Engineer: How does a small protein hold an exposed strand edge, where backbone groups need hydrogen-bond partners and greasy side chains lie among charged ones? The target is phosphopantetheine adenylyltransferase from Eubacteriales.

Target sequence: MSTVIYPGSFDPVTLGHIDVITRAAQIFDKVIVCILNNSTKKSPLFSQDERANMLNEVIADYPNVVVECYDGLLVDFARMNDVNILIRGLREESDFACEFKMAQGNRSVAMEMETLFMPTDPKYSFVSSSMAKEYASYGMSLHDFVPKTVEKRLYDKLWIKKDSESDISNESISY

Starting minibinder: RYLVIVLFDDPDGTIRAEVEYDDDVDRGRVIRVISAIIDVLERVLDRLPDTPENARRRRSLRSAIASLRAKRARLQ

Analyst: The binder's first strand pairs with target F117, while its first helix covers target I27 and F28 and forms salt bridges with D29 and E114. All structures and binding effects here are computed, with no experimental test.

Engineer: Binder Y2 touches target F100 and Q104, L7 touches I27, L116 and M118, and V40 touches I27 and F28. Do Y2M, L7I and V40E strengthen or weaken the grip?

Analyst: They greatly weaken the predicted grip, leaving no reliable pose. Burying glutamate against hydrophobic residues is a plausible cost.

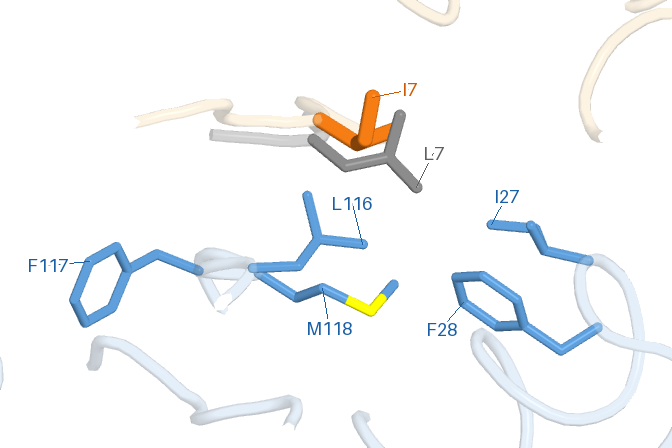
L7I overlaid on the earlier pose near target I27, L116 and M118, with the old side chain gray, the new orange and target residues blue. Only one of the repeated predictions is pictured each time, with dashes for its possible hydrogen bonds; the text counts only contacts that most of the models share.

Engineer: Binder I5 and L7 hydrogen-bond to the backbone of target F117, and V6 touches F117 and P119. Would I5N, V6Y and L7Y mature affinity?

Analyst: No, predicted affinity erodes sharply, and the placement becomes uncertain. Two bulky rings and a polar asparagine may disrupt the strand pairing.

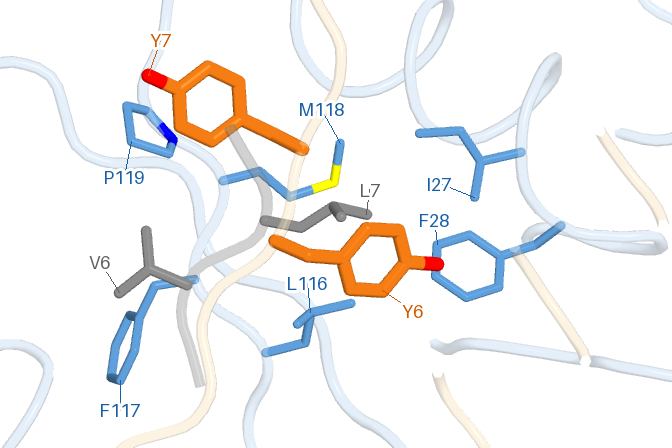
L7Y and V6Y overlaid on the earlier pose near target I27, F117 and P119.

Engineer: Binder V6 and F8 both meet target P119, and V40 meets I27 and F28. How do V6M, F8Y and V40I alter recognition?

Analyst: Predicted recognition improves, making this the best design so far. M6 additionally reaches target L90, Y8 keeps P119, I40 trades I27 for S2, and L7 gains F28. Methionine's flexible reach may help, though no edit is isolated.

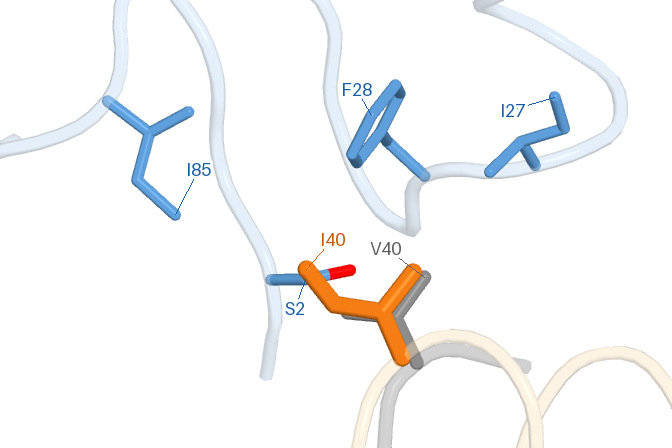
V40I beside target S2, I27 and F28.

Engineer: Binder L7 and I40 share target F28, and R29 pairs with E114 near R107. Claim: the L7I, R29E, I40L mutant binds about as well as the best design so far.

Analyst: False; predicted binding is far worse, without a credible pose. Reversing the charge probably turns attraction to target E114 into repulsion.

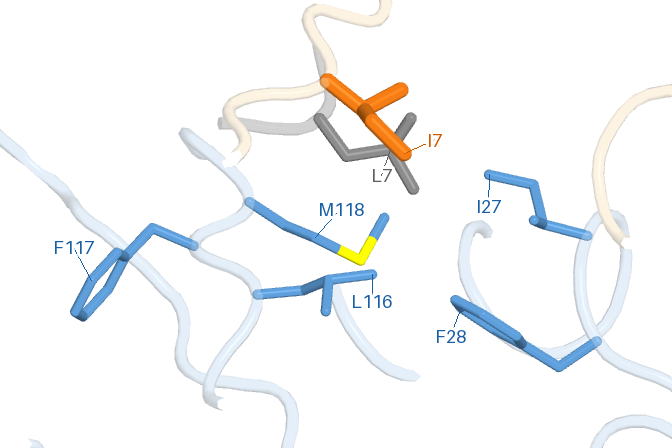
L7I overlaid on the earlier pose near target I27, F28 and M118.

Engineer: Binder V4 rests against target F96 and F100, Y8 against P119, and V44 against I27. What do V4F, Y8H and V44E do to the grip?

Analyst: The modelled grip is much weaker, and no dependable complex emerges. Phenylalanine may crowd the target's rings, and glutamate seems a poor neighbor for I27.

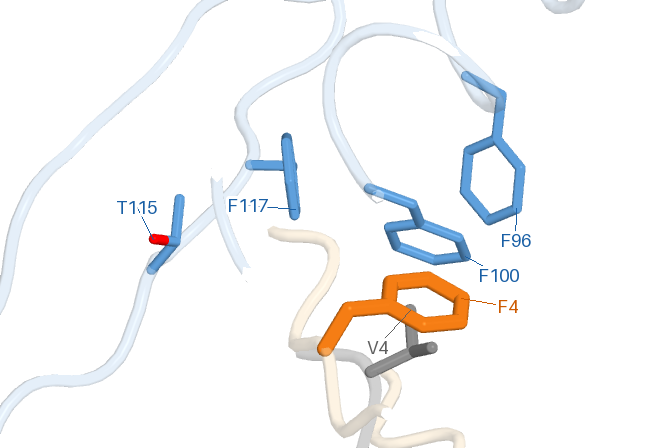
V4F beside target F96, F100 and F117.

Engineer: Binder D9 lies against target I27 and forms a salt bridge with R23. V44 touches I27, and I15 has no lasting contact. Are D9F, I15V and V44A affinity-maturing?

Analyst: Yes, predicted affinity rises, and this becomes the best design so far. F9 keeps a backbone hydrogen bond to target R23 and touches R23, Q26 and I27, while binder D10 takes over the salt bridge. A44 still meets I27 and V15 stays clear, though the L7–F28 and I40–S2 contacts go. The ring may add buried surface without sacrificing charge pairing.

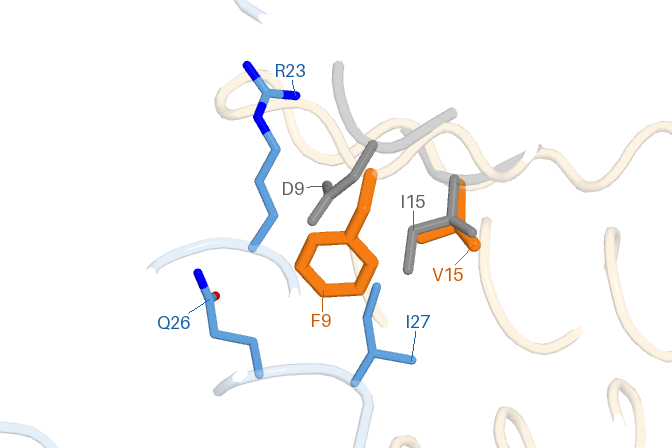
D9F and I15V, with target R23, Q26 and I27.

Engineer: Binder R1 has no steady partner, Y2 touches target F100, and L41 grazes I27. How does recognition respond to R1G, Y2M and L41F?

Analyst: Predicted recognition is essentially unchanged, so the edits are not kept. G1 stays free, M2 retains target F100, F41 settles against I27, and L7 regains F28. Extra contact need not bring a gain.

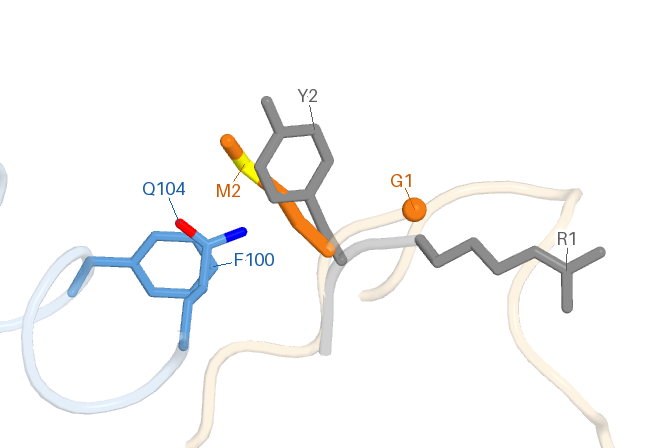
Y2M and R1G near target F100 and Q104.

Engineer: Binder L3 skims target F100 and E114, V4 touches F96 and F100, and R29 pairs with E114. True or false: L3Y, V4I and R29K leave binding about equal?

Analyst: False; computed binding is far worse. Y3 hydrogen-bonds to target E114, and K29 keeps the salt bridge and bonds to M111's backbone. But I4 loses F96, L7 loses I27 and M118, and F9 loses Q26. The polar gains apparently cannot offset looser packing.

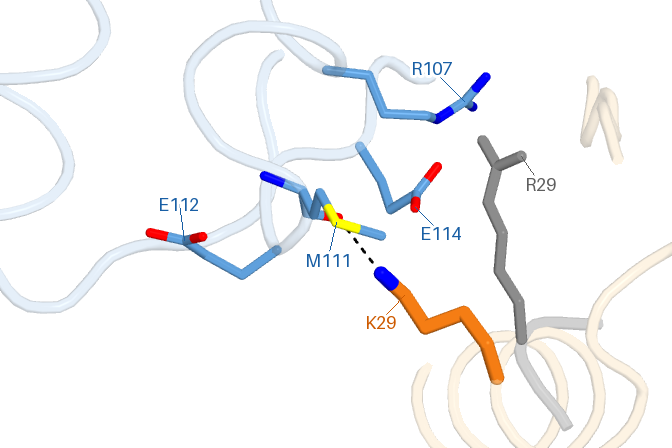
R29K among target R107, M111 and E114.

Engineer: Binder Y8 touches target P119, R57 brushes Q26, and R47 pairs with D29 while hydrogen-bonding to the Q26 and I27 backbone. Do Y8I, R47K and R57A tighten or loosen the grip?

Analyst: They loosen it greatly in the prediction. I8 keeps target P119, A57 makes no steady contact, and K47 keeps the salt bridge but loses the backbone bonds. The L7–I27 and D10–R23 contacts also disappear. Lysine likely cannot replace arginine's broad array of hydrogen-bond donors.

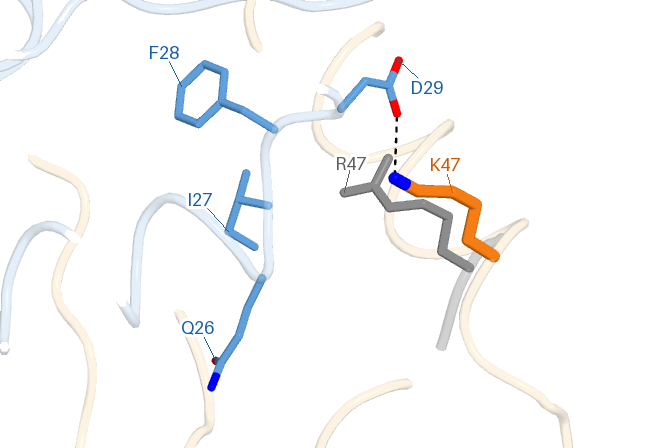
R47K beside target Q26, I27 and D29.

Engineer: Binder L3 grazes target F100 and E114, Y8 meets P119, and R29 meets R107 and E114. Would L3R, Y8L and R29K mature affinity?

Analyst: No, expected affinity falls steeply, with no trustworthy pose. R3 could add repulsion near target R107, and leucine may cover P119 less well than tyrosine.

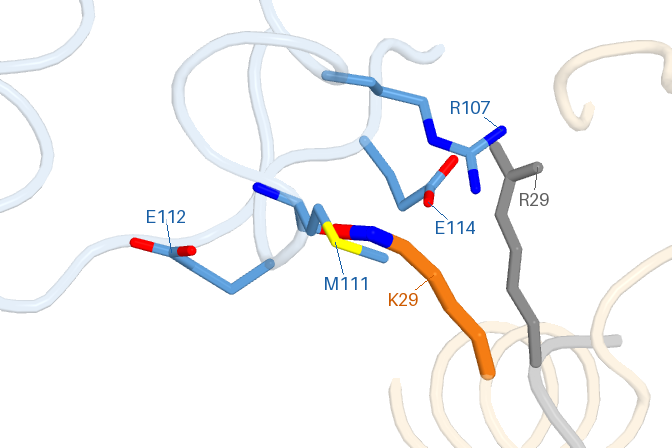
R29K near target R107 and E114.

Engineer: Binder I5 touches target L116, L7 touches I27 and M118, and A36 only just reaches I85. How do I5V, L7I and A36V affect recognition?

Analyst: Modelled recognition worsens greatly, although the strand pairing survives. V5 keeps target L116 and V36 engages I85, but I7 exchanges I27 for L116, and the D10–R23 bridge goes. Every mutant containing L7I has fared badly, suggesting that branching near the backbone fits poorly here.

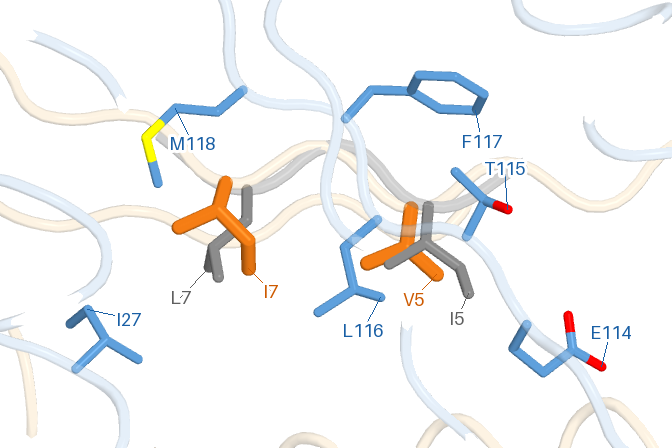
L7I and I5V beside target I27, L116 and M118.

Engineer: Binder A36 skims target I85, and R43 and R47 both pair with D29. Claim: A36Q, R43A and R47L leave binding about the same.

Analyst: False; the mutant is predicted to bind far worse and finds no convincing position. Removing both of the binder's salt bridges to target D29 is a likely cause.

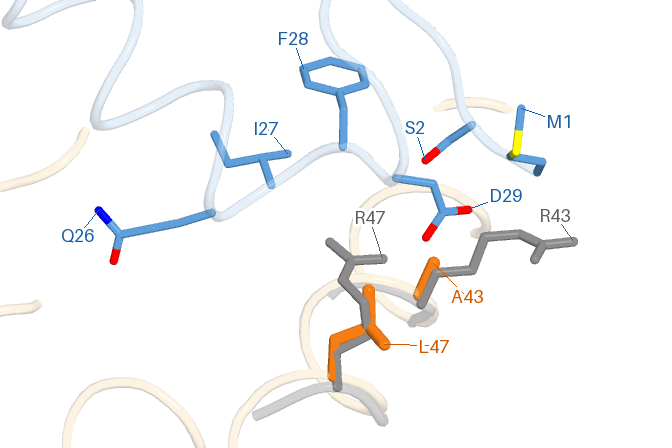
R47L and R43A overlaid on the earlier pose near target Q26, I27 and D29.

Engineer: Binder I5 meets target L116, M6 meets L90, F117 and P119, and L41 brushes I27. Is the grip stronger or weaker with I5Y, M6Y and L41I?

Analyst: Much weaker by prediction, with the arrangement unresolved. Tyrosine at binder position 6 again accompanies a loss, perhaps because a rigid ring cannot fit where valine and methionine do.

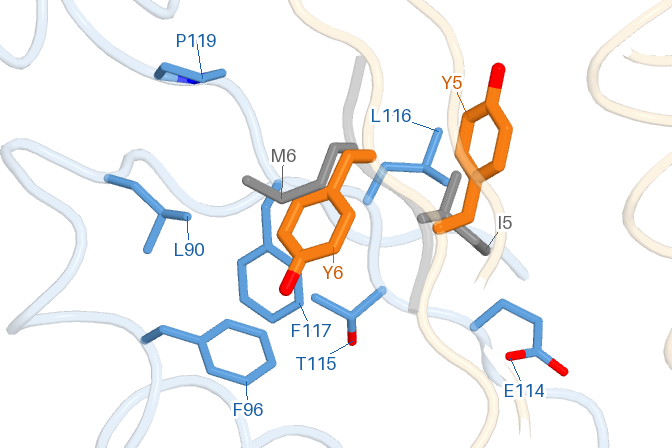
I5Y and M6Y near target L90, L116 and F117.

Engineer: Binder M6 touches target L90, F117 and P119, V33 touches E114, and R43 pairs with D29. Do M6Q, V33R and R43Y count as affinity-maturing?

Analyst: No, computed affinity drops heavily, and no pose is well supported. Glutamine brings a polar group to a greasy patch and tyrosine removes a charge partner, either of which could hurt.

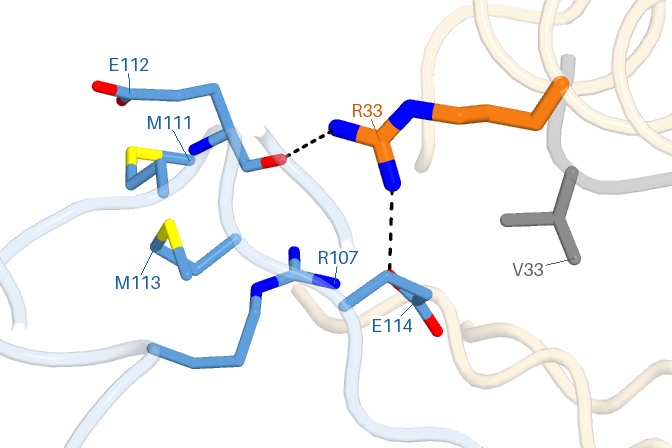
V33R near target R107 and E114.

Engineer: Binder Y2 touches target F100, while D22 and A64 have no steady target contact. What happens to recognition with Y2F, D22N and A64D?

Analyst: Predicted recognition is far worse, without a reliable complex. The contacts do not explain this; aspartate might destabilize the binder's second helix.

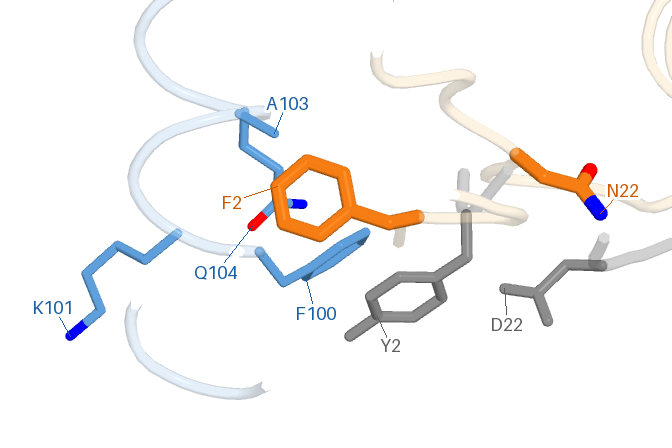
Y2F and D22N overlaid on the earlier pose, with target F100 and Q104.

Engineer: Binder L3 grazes target F100 and E114, I5 pairs with F117's backbone, and R29 bridges to E114. True or false: L3P, I5P and R29A leave binding about equal?

Analyst: False; expected binding is far worse, with no settled pose. Proline lacks the backbone NH used in strand pairing, and alanine cannot form the salt bridge, so both probably contribute.

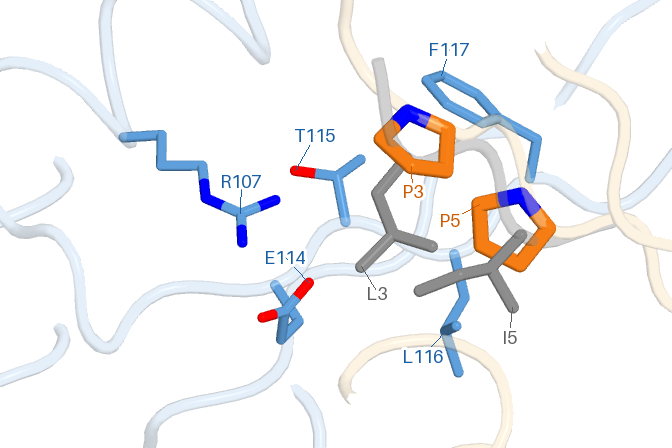
I5P and L3P near target E114, L116 and F117.

Engineer: Which design comes out best overall?

Analyst: The one carrying V6M, F8Y, V40I, D9F, I15V and V44A. It is predicted to bind far better than the start, with a confidently modelled interface.

Final sequence: RYLVIMLYFDPDGTVRAEVEYDDDVDRGRVIRVISAIIDILERALDRLPDTPENARRRRSLRSAIASLRAKRARLQ

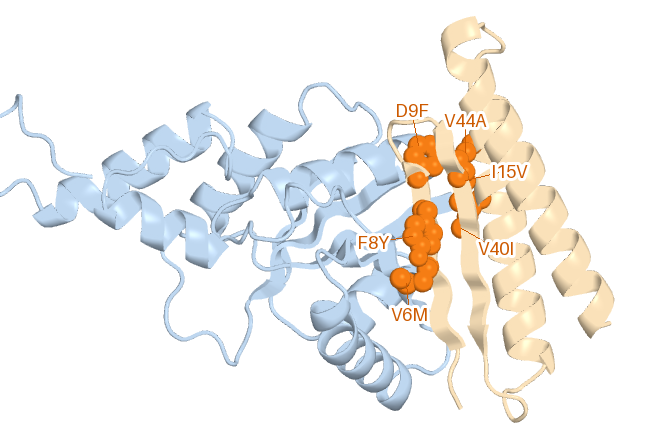
The final complex, with the target pale blue, the binder pale orange and side chains changed from the start as orange spheres.

Engineer: So what does this target want from a binder?

Analyst: Because edits came in groups, individual preferences are inferences. The predictions favor an intact strand, with binder I5 and L7 paired to target F117 and L7 also reaching I27. Around them, they favor compact V4 against target F96 and F100, flexible hydrophobic M6 toward L90, and aromatic rings at binder positions 8 and 9 against P119 and the R23–I27 stretch.

On the binder's helix, they favor nonpolar I40 and A44 over target F28 and I27. The edges take charge pairs: binder D10 with target R23, R29 with E114, and R43 and R47 with D29. They disfavor proline in the paired strand, tyrosine at binder positions 5 to 7, isoleucine at 7, glutamate over the hydrophobic patch, and replacing those arginines, even with lysine.